Target, proteic killer suppression protein: MEIHFRDEYLEELAENKKFTGKPKFPEEVVIAYKKRIFQVKGAKGTQDLRQIKSLHFEKLKEKKFKDKYSIRLNKAYRLIFEIGKDDRLEIMIIEEINNHYA

Starting nanobody: QVQLQESGGGLVQPGGSLRLSCAASGFTFSDYHMYWVRQAPEKGLEWVSTISDKGTSTYYKDSVKGRFTVSRDNAKNTLYLQMNSLKPEDAAQYYCATFVRTSDGTKNYRGQGTQVTVSS

Backbone model:
């Protein structure tokens, strides 16, 4: 499925562009994030994502995350996104990486 | 009001070229990724290309890579699709689209489209 980004740092990270600034996340989180991007690009839609149990794909219940979803990166970090629909086309719109326990 | 208006479609021979334009208004164009979709008769919408909000990243459907180039001019609020080496299978209604964050959530906006016809 196609991926749009609302965060420039996360887009550059997914594209494997070099950074001159400080890393924002631990290396293990960056590795997990890139693996999740690869899995999402290979998915046909959210139905495929729901079948991959290791993603822990879920709709967030908190009011501040209205209409947002997450997949896990590790025990502490998760990827936060929306799902945009245009007819049958589903697009993942990446918002942020969030430390759930911070 | 969010408005998207496509133009530049027409009739070309196989191997020909067209340049599509999409004029955008009613939102901060430079804050949003833009994409092109197309629809042939009796088919669903097919994603063609995406460009990042700043124009620094471009993405293409495999069948159009190397033939199509997506670009944008954020000063003019305009999205472009340069289509080269056109094939009969490229014939479709072409739409520009985006997902705009509003007070009522993220909304999908798609223009009226412009027709591309490829005939031998």
């Amino acid at each position: 499925m196609e991926i749009h980004f609302r965060d420039e740092y996360l887009e550059e990270l997914a594209e494997n562009k070099k950074f001159t600034g400080k890393p924002k996340f631990p290396e293990e989180v960056v590795i997990a994030y890139k693996k999740r991007i690869f899995q999402v690009k290979g998915a046909k839609g959210t139905q495929d994502l729901r079948q991959i149990k290791s993603l822990h794909f879920e709709k967030l219940k908190e009011k501040k995350f209205k209409d947002k979803y997450s997949i896990r990166l590790n025990k502490a970090y998760r990827l936060i996104f929306e799902i945009g629909k245009d007819d049958r086309l589903e697009i993942m719109i990446i918002e942020e990486i969030n430390n759930h326990y911070a | 009001q969010v408005q998207l208006q496509e133009s530049g479609g027409g009739l070309v021979q196989p191997g020909g070229s067209l340049r599509l334009s999409c004029a955008a208004s009613g939102f901060t164009f430079s804050d949003y990724h833009m994409y092109w979709v197309r629809q042939a008769p009796e088919k669903g919408l097919e994603w063609v290309s995406t460009i990042s909000d700043k124009g620094t990243s471009t993405y293409y459907k495999d069948s159009v890579k190397g033939r199509f180039t997506v670009s944008r001019d954020n000063a003019k609020n305009t999205l472009y699709l340069q289509m080269n080496s056109l094939k009969p299978e490229d014939a479709a209604q072409y739409y520009c689209a985006t997902f705009v964050r509003t007070s009522d959530g993220t909304k999908n906006y798609r223009g009226q489209g412009t027709q591309v016809t490829v005939s031998s």

With residues numbered sequentially along each chain, the target site comprised an N-terminal stretch from Glu2 to Arg6, an acidic helix bearing Glu8, Glu11, Glu12 and Glu15, and a largely β-strand region from Glu82 to Glu95. This last region presented Asp86 together with the hydrophobic Leu89, Ile91 and Ile93. In the starting complex, CDR1 of the binder lay against target His4, CDR2 faced the helix, and CDR3 and several framework residues covered the strands.

All structures and outcomes described here were computed, and none was measured. Each mutant was made from, and compared with, the best design at that point, termed the reference. All mutations were in the binder.

Lys54→Arg, in CDR2, was predicted to be tolerated, with no clear gain. The lysine had no stable contact with the target, whereas arginine lay against target Glu8 and formed salt bridges with Glu8 and Glu12. Such ion pairs may only just repay the cost of shedding water. The starting design remained the reference.

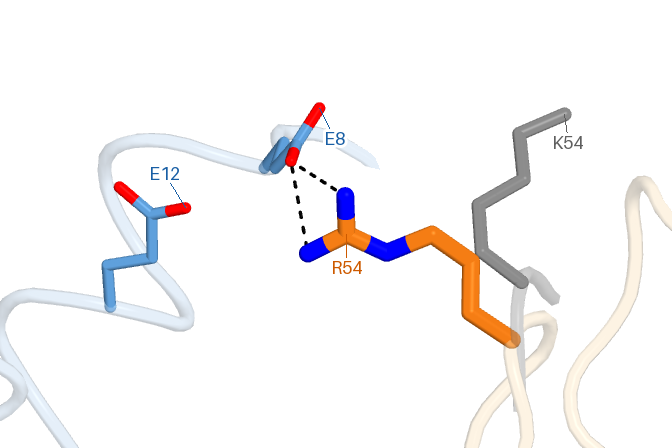
Lys54→Arg beside target Glu8 and Glu12, with the old side chain in gray, the new one in orange and target residues in blue. The close-ups each come from a single predicted structure, whose polar contacts are dashed; the text counts only contacts that most of the models share.

His33→Tyr, in CDR1, was favored by the calculation and became the reference. Both rings rested on target His4 and Phe5 and hydrogen-bonded to Glu11, although tyrosine gave up a bond to the Phe5 backbone. Binder Tyr35 gained contact with target Leu89, while binder Thr50 lost its packing against target His4 and binder Tyr59 its bond to target Glu11. The larger ring may have improved the hydrophobic fit, but the contacts did not single out a cause.

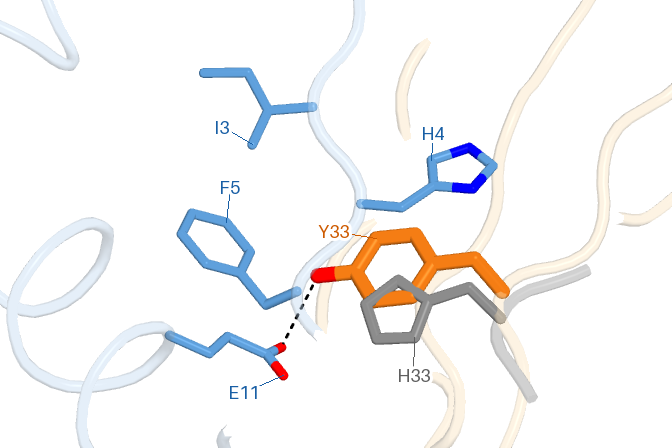
His33→Tyr with target Ile3, His4, Phe5 and Glu11.

On this new background, Lys54→Arg again left predicted binding essentially unchanged. Here the lysine already formed a salt bridge with target Glu8. Arginine added packing against that residue and a bridge to target Glu12, apparently to little effect, and lysine was retained.

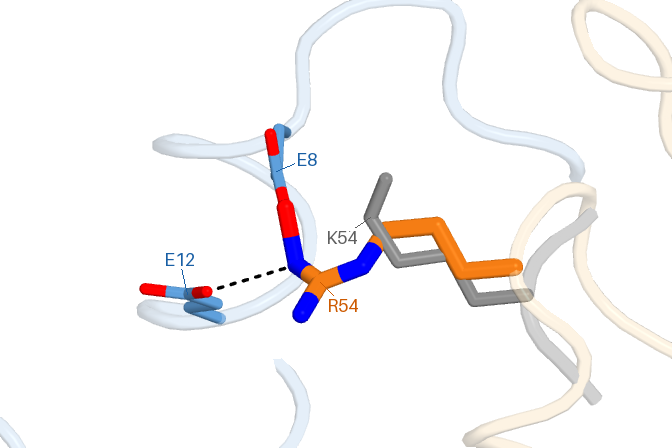
Lys54→Arg with target Glu8 and Glu12.

Thr50→His, in CDR2, gave weaker predicted binding and was discarded. A hydrogen bond from threonine to target Glu2 was exchanged for one from histidine to the backbone of target Ile3. Other hydrogen bonds appeared nearby, but binder Tyr35 lost its bond to target Asp86 and its packing against Asp86 and Leu89. The bulkier side chain probably disturbed Tyr35 at a cost the new bonds could not cover.

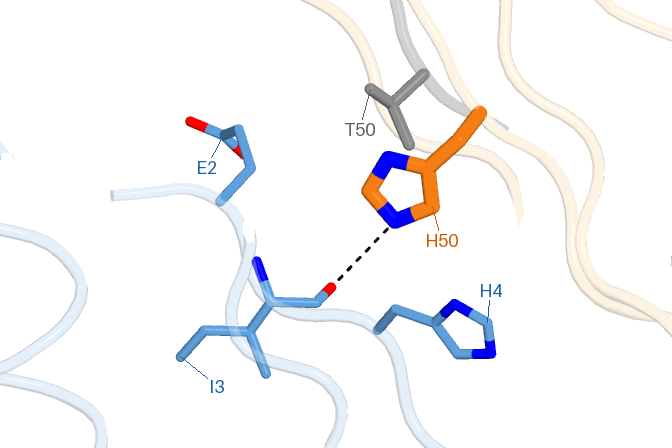
Thr50→His with target Glu2, Ile3 and His4.

Asp53→Lys, also in CDR2, was predicted to be advantageous and was carried forward with Tyr33. The aspartate had placed a negative charge near target Glu11. Lysine removed that pairing and hydrogen-bonded to the backbone of target Arg6, while binder Tyr33 gained packing against target Glu11. Relief of repulsion beside the acidic helix was a plausible explanation, though it could not be separated from the new contacts.

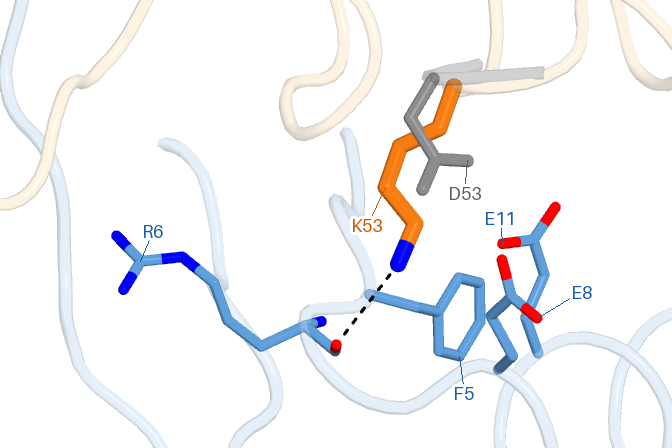
Asp53→Lys with target Phe5, Arg6, Glu8 and Glu11.

Tyr33→Ile was neutral in the calculation, so tyrosine stayed. Isoleucine gave up the packing and hydrogen bond with target Glu11, but kept contact with His4 and Phe5 and reached Arg6. Among the surrounding adjustments, binder Ser57 bonded to target Glu11, and binder Thr50 switched its bond from target Glu2 to His4. These changes may have offset the loss of the phenol ring.

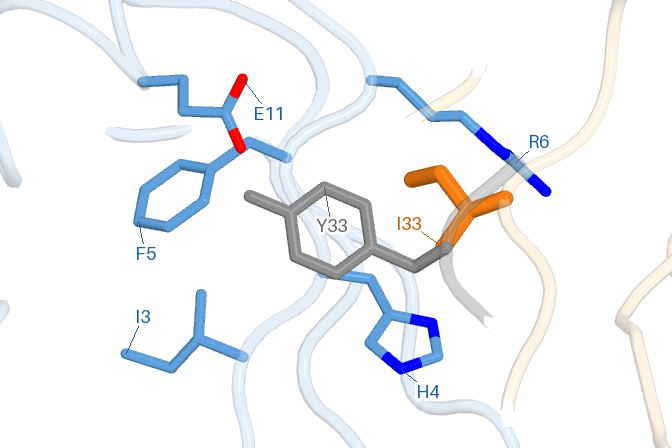
Tyr33→Ile with target His4, Phe5, Arg6 and Glu11.

Ser52→Ile, in CDR2, was predicted to be severely damaging and was rejected. Serine had only grazed target Glu11, and isoleucine made similarly marginal contact with Glu11 and Glu15. Binder Lys53 gained a bond to the backbone of target Phe5, but binder Lys54 lost its salt bridge with target Glu8. A branched hydrophobic group was presumably ill suited to these carboxylates and may have shifted the loop.

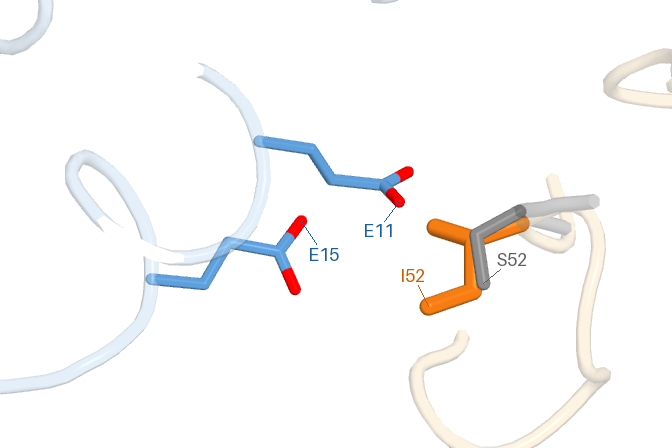
Ser52→Ile with target Glu11 and Glu15.

With Tyr33→Leu, predicted binding was much weaker, and the reference stood. Leucine retained contact with target His4 but lost Phe5 and Glu11, and binder Lys53 no longer bonded to the backbone of target Arg6. The contrast with its isomer isoleucine suggested that shape mattered here more than hydrophobicity alone.

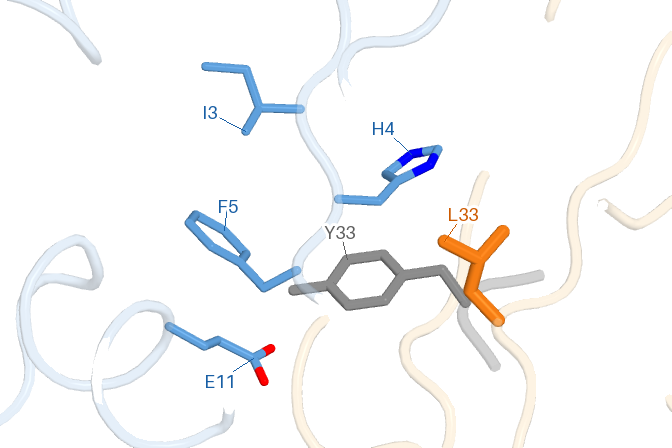
Tyr33→Leu with target Ile3, His4, Phe5 and Glu11.

The reversion Tyr33→His was strongly disfavored by the calculation and was not adopted. Histidine preserved the packing against target His4 and Phe5 and the hydrogen bond to Glu11. It no longer lay closely against Glu11, however, and binder Tyr35 lost target Leu89. The direction agreed with the earlier comparison of these residues, but such modest contact changes did not explain the size of the penalty.

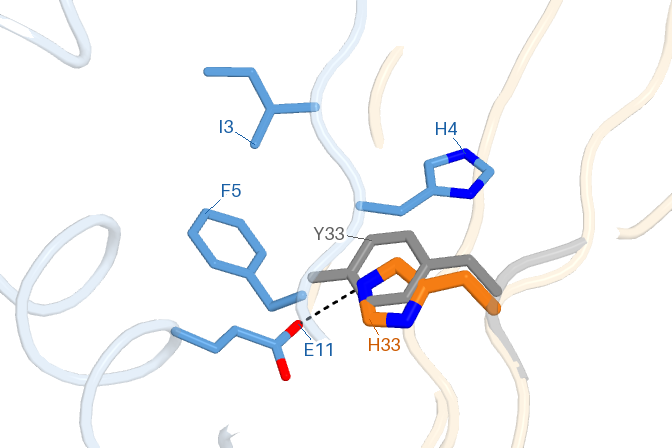
Tyr33→His with target Ile3, His4, Phe5 and Glu11.

Asn108→Glu, in CDR3, was predicted to be highly damaging and was dropped. The asparagine had rested against target Asp86. The mutant could not be placed reliably on the target, so its contacts were unknown, and repulsion between the new carboxylate and Asp86 remained an inference from the reference structure.

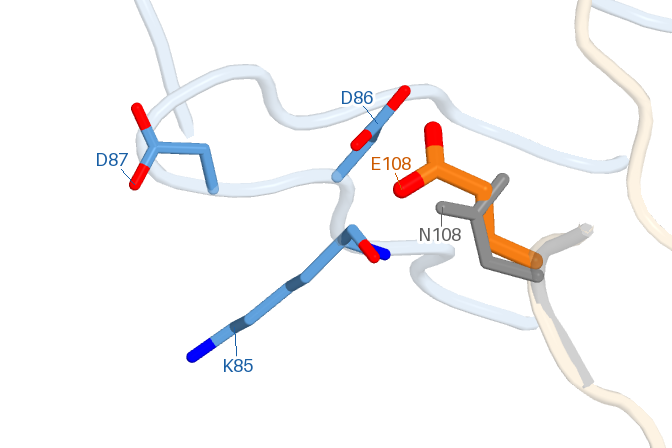
Asn108→Glu, superimposed on the reference pose, with target Lys85, Asp86 and Asp87.

Tyr33→Phe weakened predicted binding, and tyrosine was again retained. Without the hydroxyl, the ring lost its bond to target Glu11 and its packing against Phe5 and Glu11, lying instead against His4 and Ile93. Binder Tyr35 also lost contact with target His4 and Leu89. The hydroxyl may have helped to orient the ring, although isoleucine had shown that a hydrogen bond from this position was not indispensable.

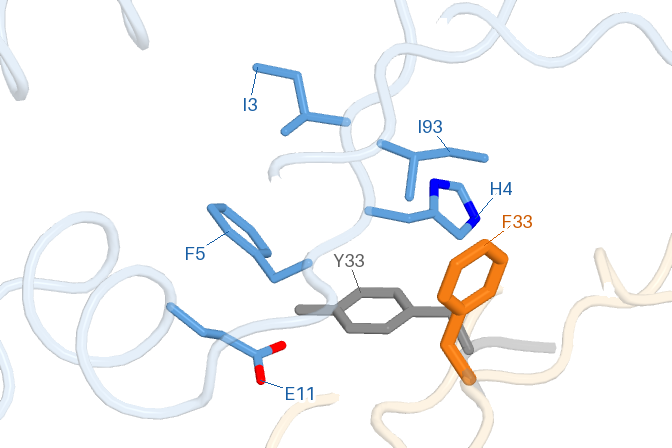
Tyr33→Phe with target His4, Phe5, Glu11 and Ile93.

Asn108→Arg was predicted to be tolerated but did not displace the reference. Arginine kept the contact with target Asp86 and added a salt bridge to it, and the backbone of binder Leu45 gained a hydrogen bond to target Asp87. The cost of desolvating and ordering a long side chain may have cancelled the benefit of the complementary charge.

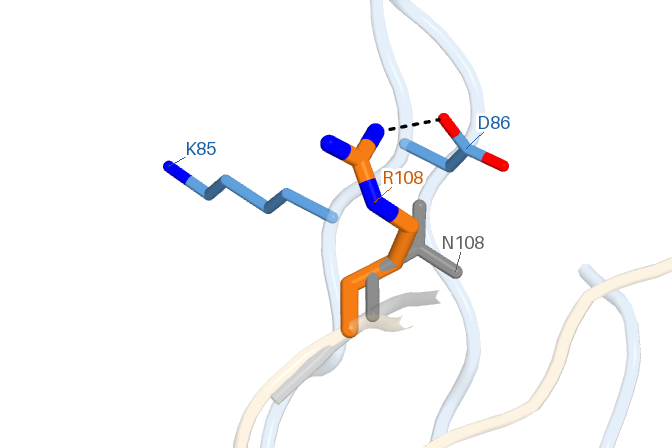
Asn108→Arg with target Lys85 and Asp86.

Ser57→Tyr, in CDR2, gave stronger predicted binding and joined Tyr33 and Lys53 in the reference. Serine had scarcely reached target Glu11 and Glu15. Tyrosine lay along Glu11, Glu12 and Glu15 and hydrogen-bonded to Glu12. Glutamate offers methylene groups as well as a charged tip, so a ring bearing a hydroxyl probably suited both aspects of this helical surface.

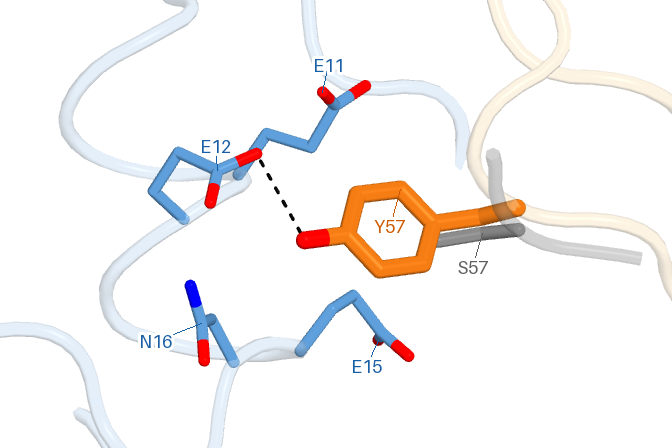
Ser57→Tyr with target Glu11, Glu12, Glu15 and Asn16.

The calculation disfavored Ser52→Thr, which was set aside. Threonine turned a glancing contact with target Glu11 into close packing. In addition, binder Tyr33 bonded to the backbone of target Phe5, and binder Arg110 packed against target Asp86. These gains did not account for the outcome, but together with the isoleucine mutant it suggested that position 52 accommodated β-branching poorly.

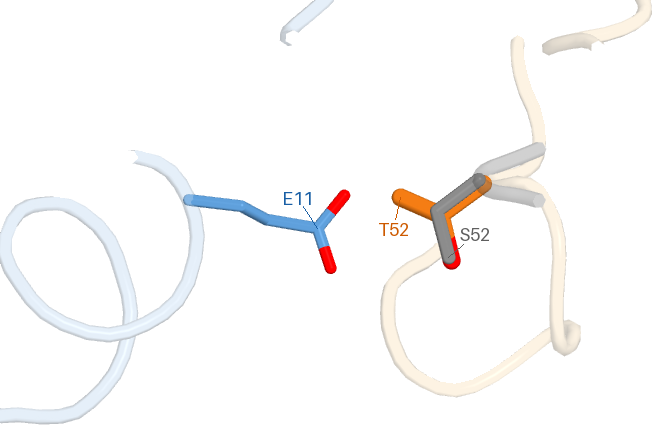
Ser52→Thr with target Glu11.

Ala97→His, at the base of CDR3, made predicted binding much weaker and was rejected. Alanine had only brushed target Asp86, whereas histidine packed against it and formed a hydrogen bond. Binder Tyr35 lost those same interactions, and a new backbone bond from binder Leu45 to target Asp87 evidently did not compensate. As with Thr50→His, the penalty may have come from separating Tyr35 from its partner.

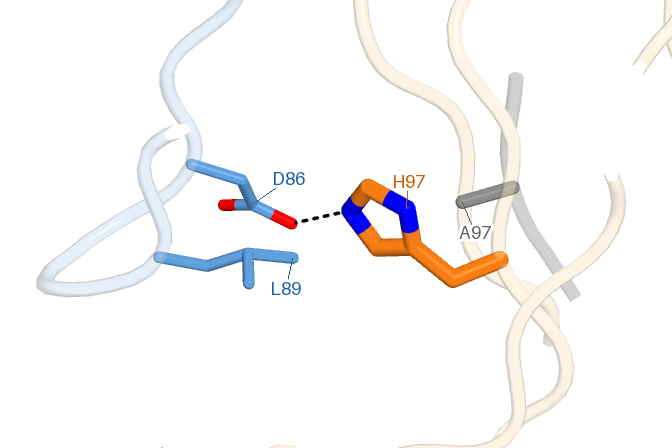
Ala97→His with target Asp86 and Leu89.

Asn108→Lys made no appreciable difference to predicted binding, and asparagine was kept. Like arginine, lysine added a salt bridge to the existing contact with target Asp86, accompanied by the backbone bond from binder Leu45 to target Asp87. Position 108 thus appeared to accept a positive charge without rewarding it.

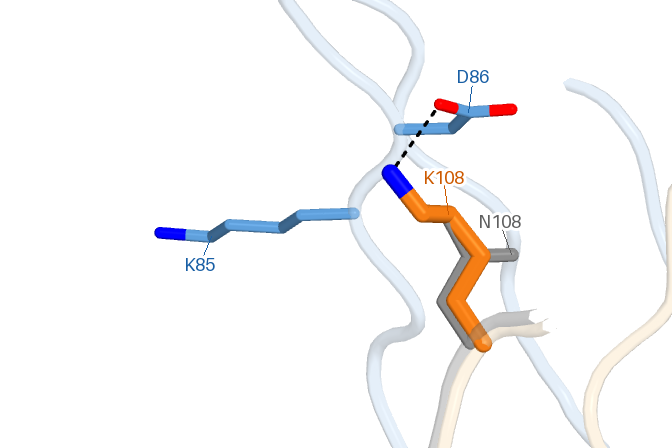
Asn108→Lys with target Lys85 and Asp86.

Phe99→Tyr, in CDR3, was predicted to be damaging and was not retained. Phenylalanine sat against target Gly84, Lys85, Ile91 and Ile93. Tyrosine kept all of these, reached target His4 and hydrogen-bonded to the Asp86 backbone. The contacts alone offered no explanation, although accommodating a hydroxyl in this partly hydrophobic patch may have carried a steric or desolvation cost.

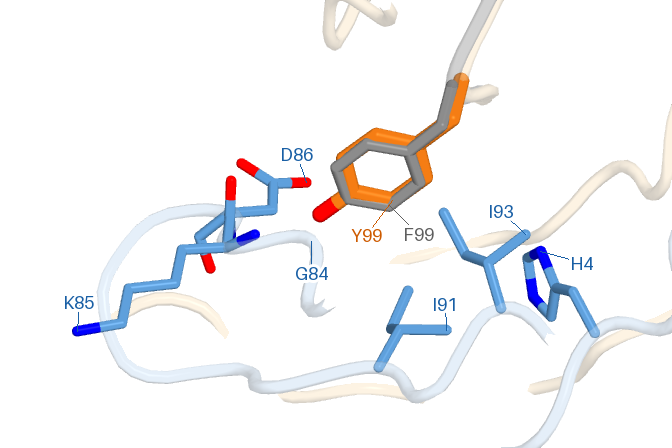
Phe99→Tyr with target His4, Gly84, Lys85, Asp86, Ile91 and Ile93.

Lys54→His was tolerated in the calculation and left the reference unchanged. The salt bridge with target Glu8 became a hydrogen bond to the same residue. Since lysine, arginine and histidine performed alike, the exact form of this polar contact seemed to matter little.

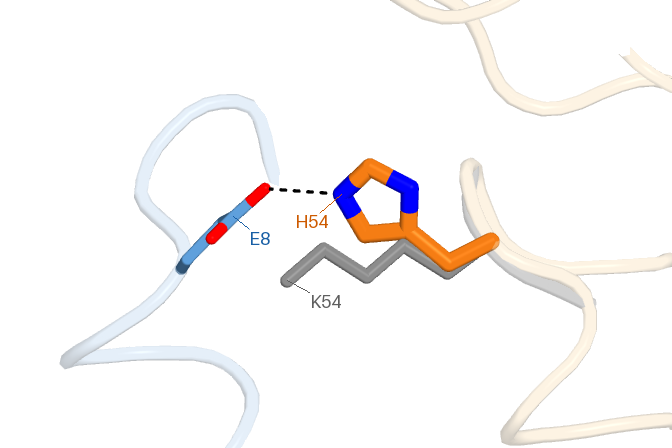
Lys54→His with target Glu8.

Phe99→Trp was disfavored by the calculation and was discarded. The indole retained the contacts of phenylalanine and extended to target Asp86, while binder Tyr35 lost its packing against that residue. The larger ring may have crowded its neighbor, which, alongside the tyrosine result, suggested a space already well filled by phenylalanine.

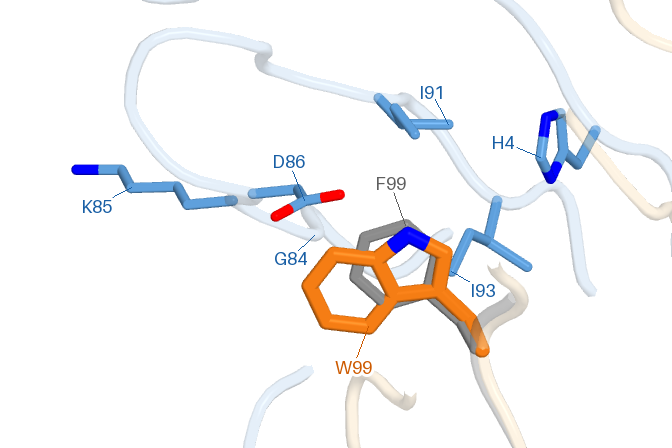
Phe99→Trp with target His4, Gly84, Lys85, Asp86, Ile91 and Ile93.

The best design overall was His33→Tyr/Asp53→Lys/Ser57→Tyr. It was strongly favored over the starting nanobody by the calculation, and its interface was modelled with confidence.

Final nanobody: QVQLQESGGGLVQPGGSLRLSCAASGFTFSDYYMYWVRQAPEKGLEWVSTISKKGTYTYYKDSVKGRFTVSRDNAKNTLYLQMNSLKPEDAAQYYCATFVRTSDGTKNYRGQGTQVTVSS

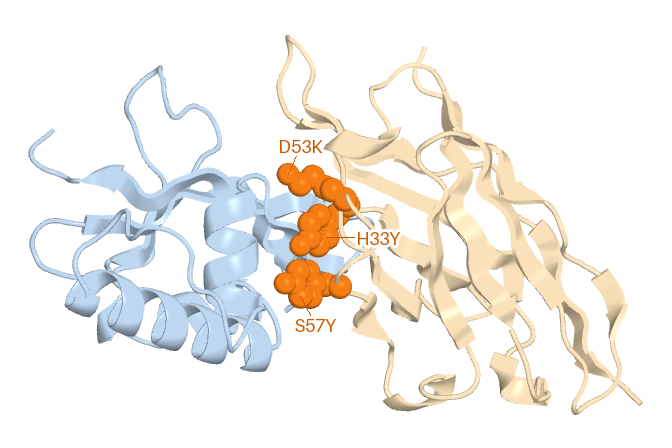
The final complex, with the target in pale blue, the binder in pale orange and the side chains of His33→Tyr/Asp53→Lys/Ser57→Tyr as orange spheres.

Taken together, the predictions favored a binder with closely fitted aromatic residues over the target strands. Binder Tyr33 linked target His4 and Phe5 to Glu11 on the helix, and only isoleucine matched it among the alternatives tried. Binder Phe99 covered target Gly84, Lys85, Ile91 and Ile93 and was preferred to either larger ring. Binder Tyr35 lay against target His4, Leu89 and Ile91 and bonded to Asp86. It was never mutated, but every mutant seen to loosen its hold on Asp86 was disfavored. Binder Leu45, Trp47, Tyr59, Arg101, Thr106 and Arg110 completed the modelled interface, although their contributions were untested.

Along the acidic helix, the predictions favored lysine over aspartate at binder position 53, a tyrosine able to reach the glutamates at 57, and a small serine at 52. Position 54 accepted lysine, arginine or histidine, and position 108 accepted asparagine or a basic residue, with no benefit from extra salt bridges at either. The calculations argued against acidic side chains facing target Glu11 or, less certainly, Asp86. They likewise disfavored leucine, histidine or phenylalanine at binder position 33, β-branched residues at 52, and added bulk at 50, 97 or 99, even where that bulk made new contacts of its own.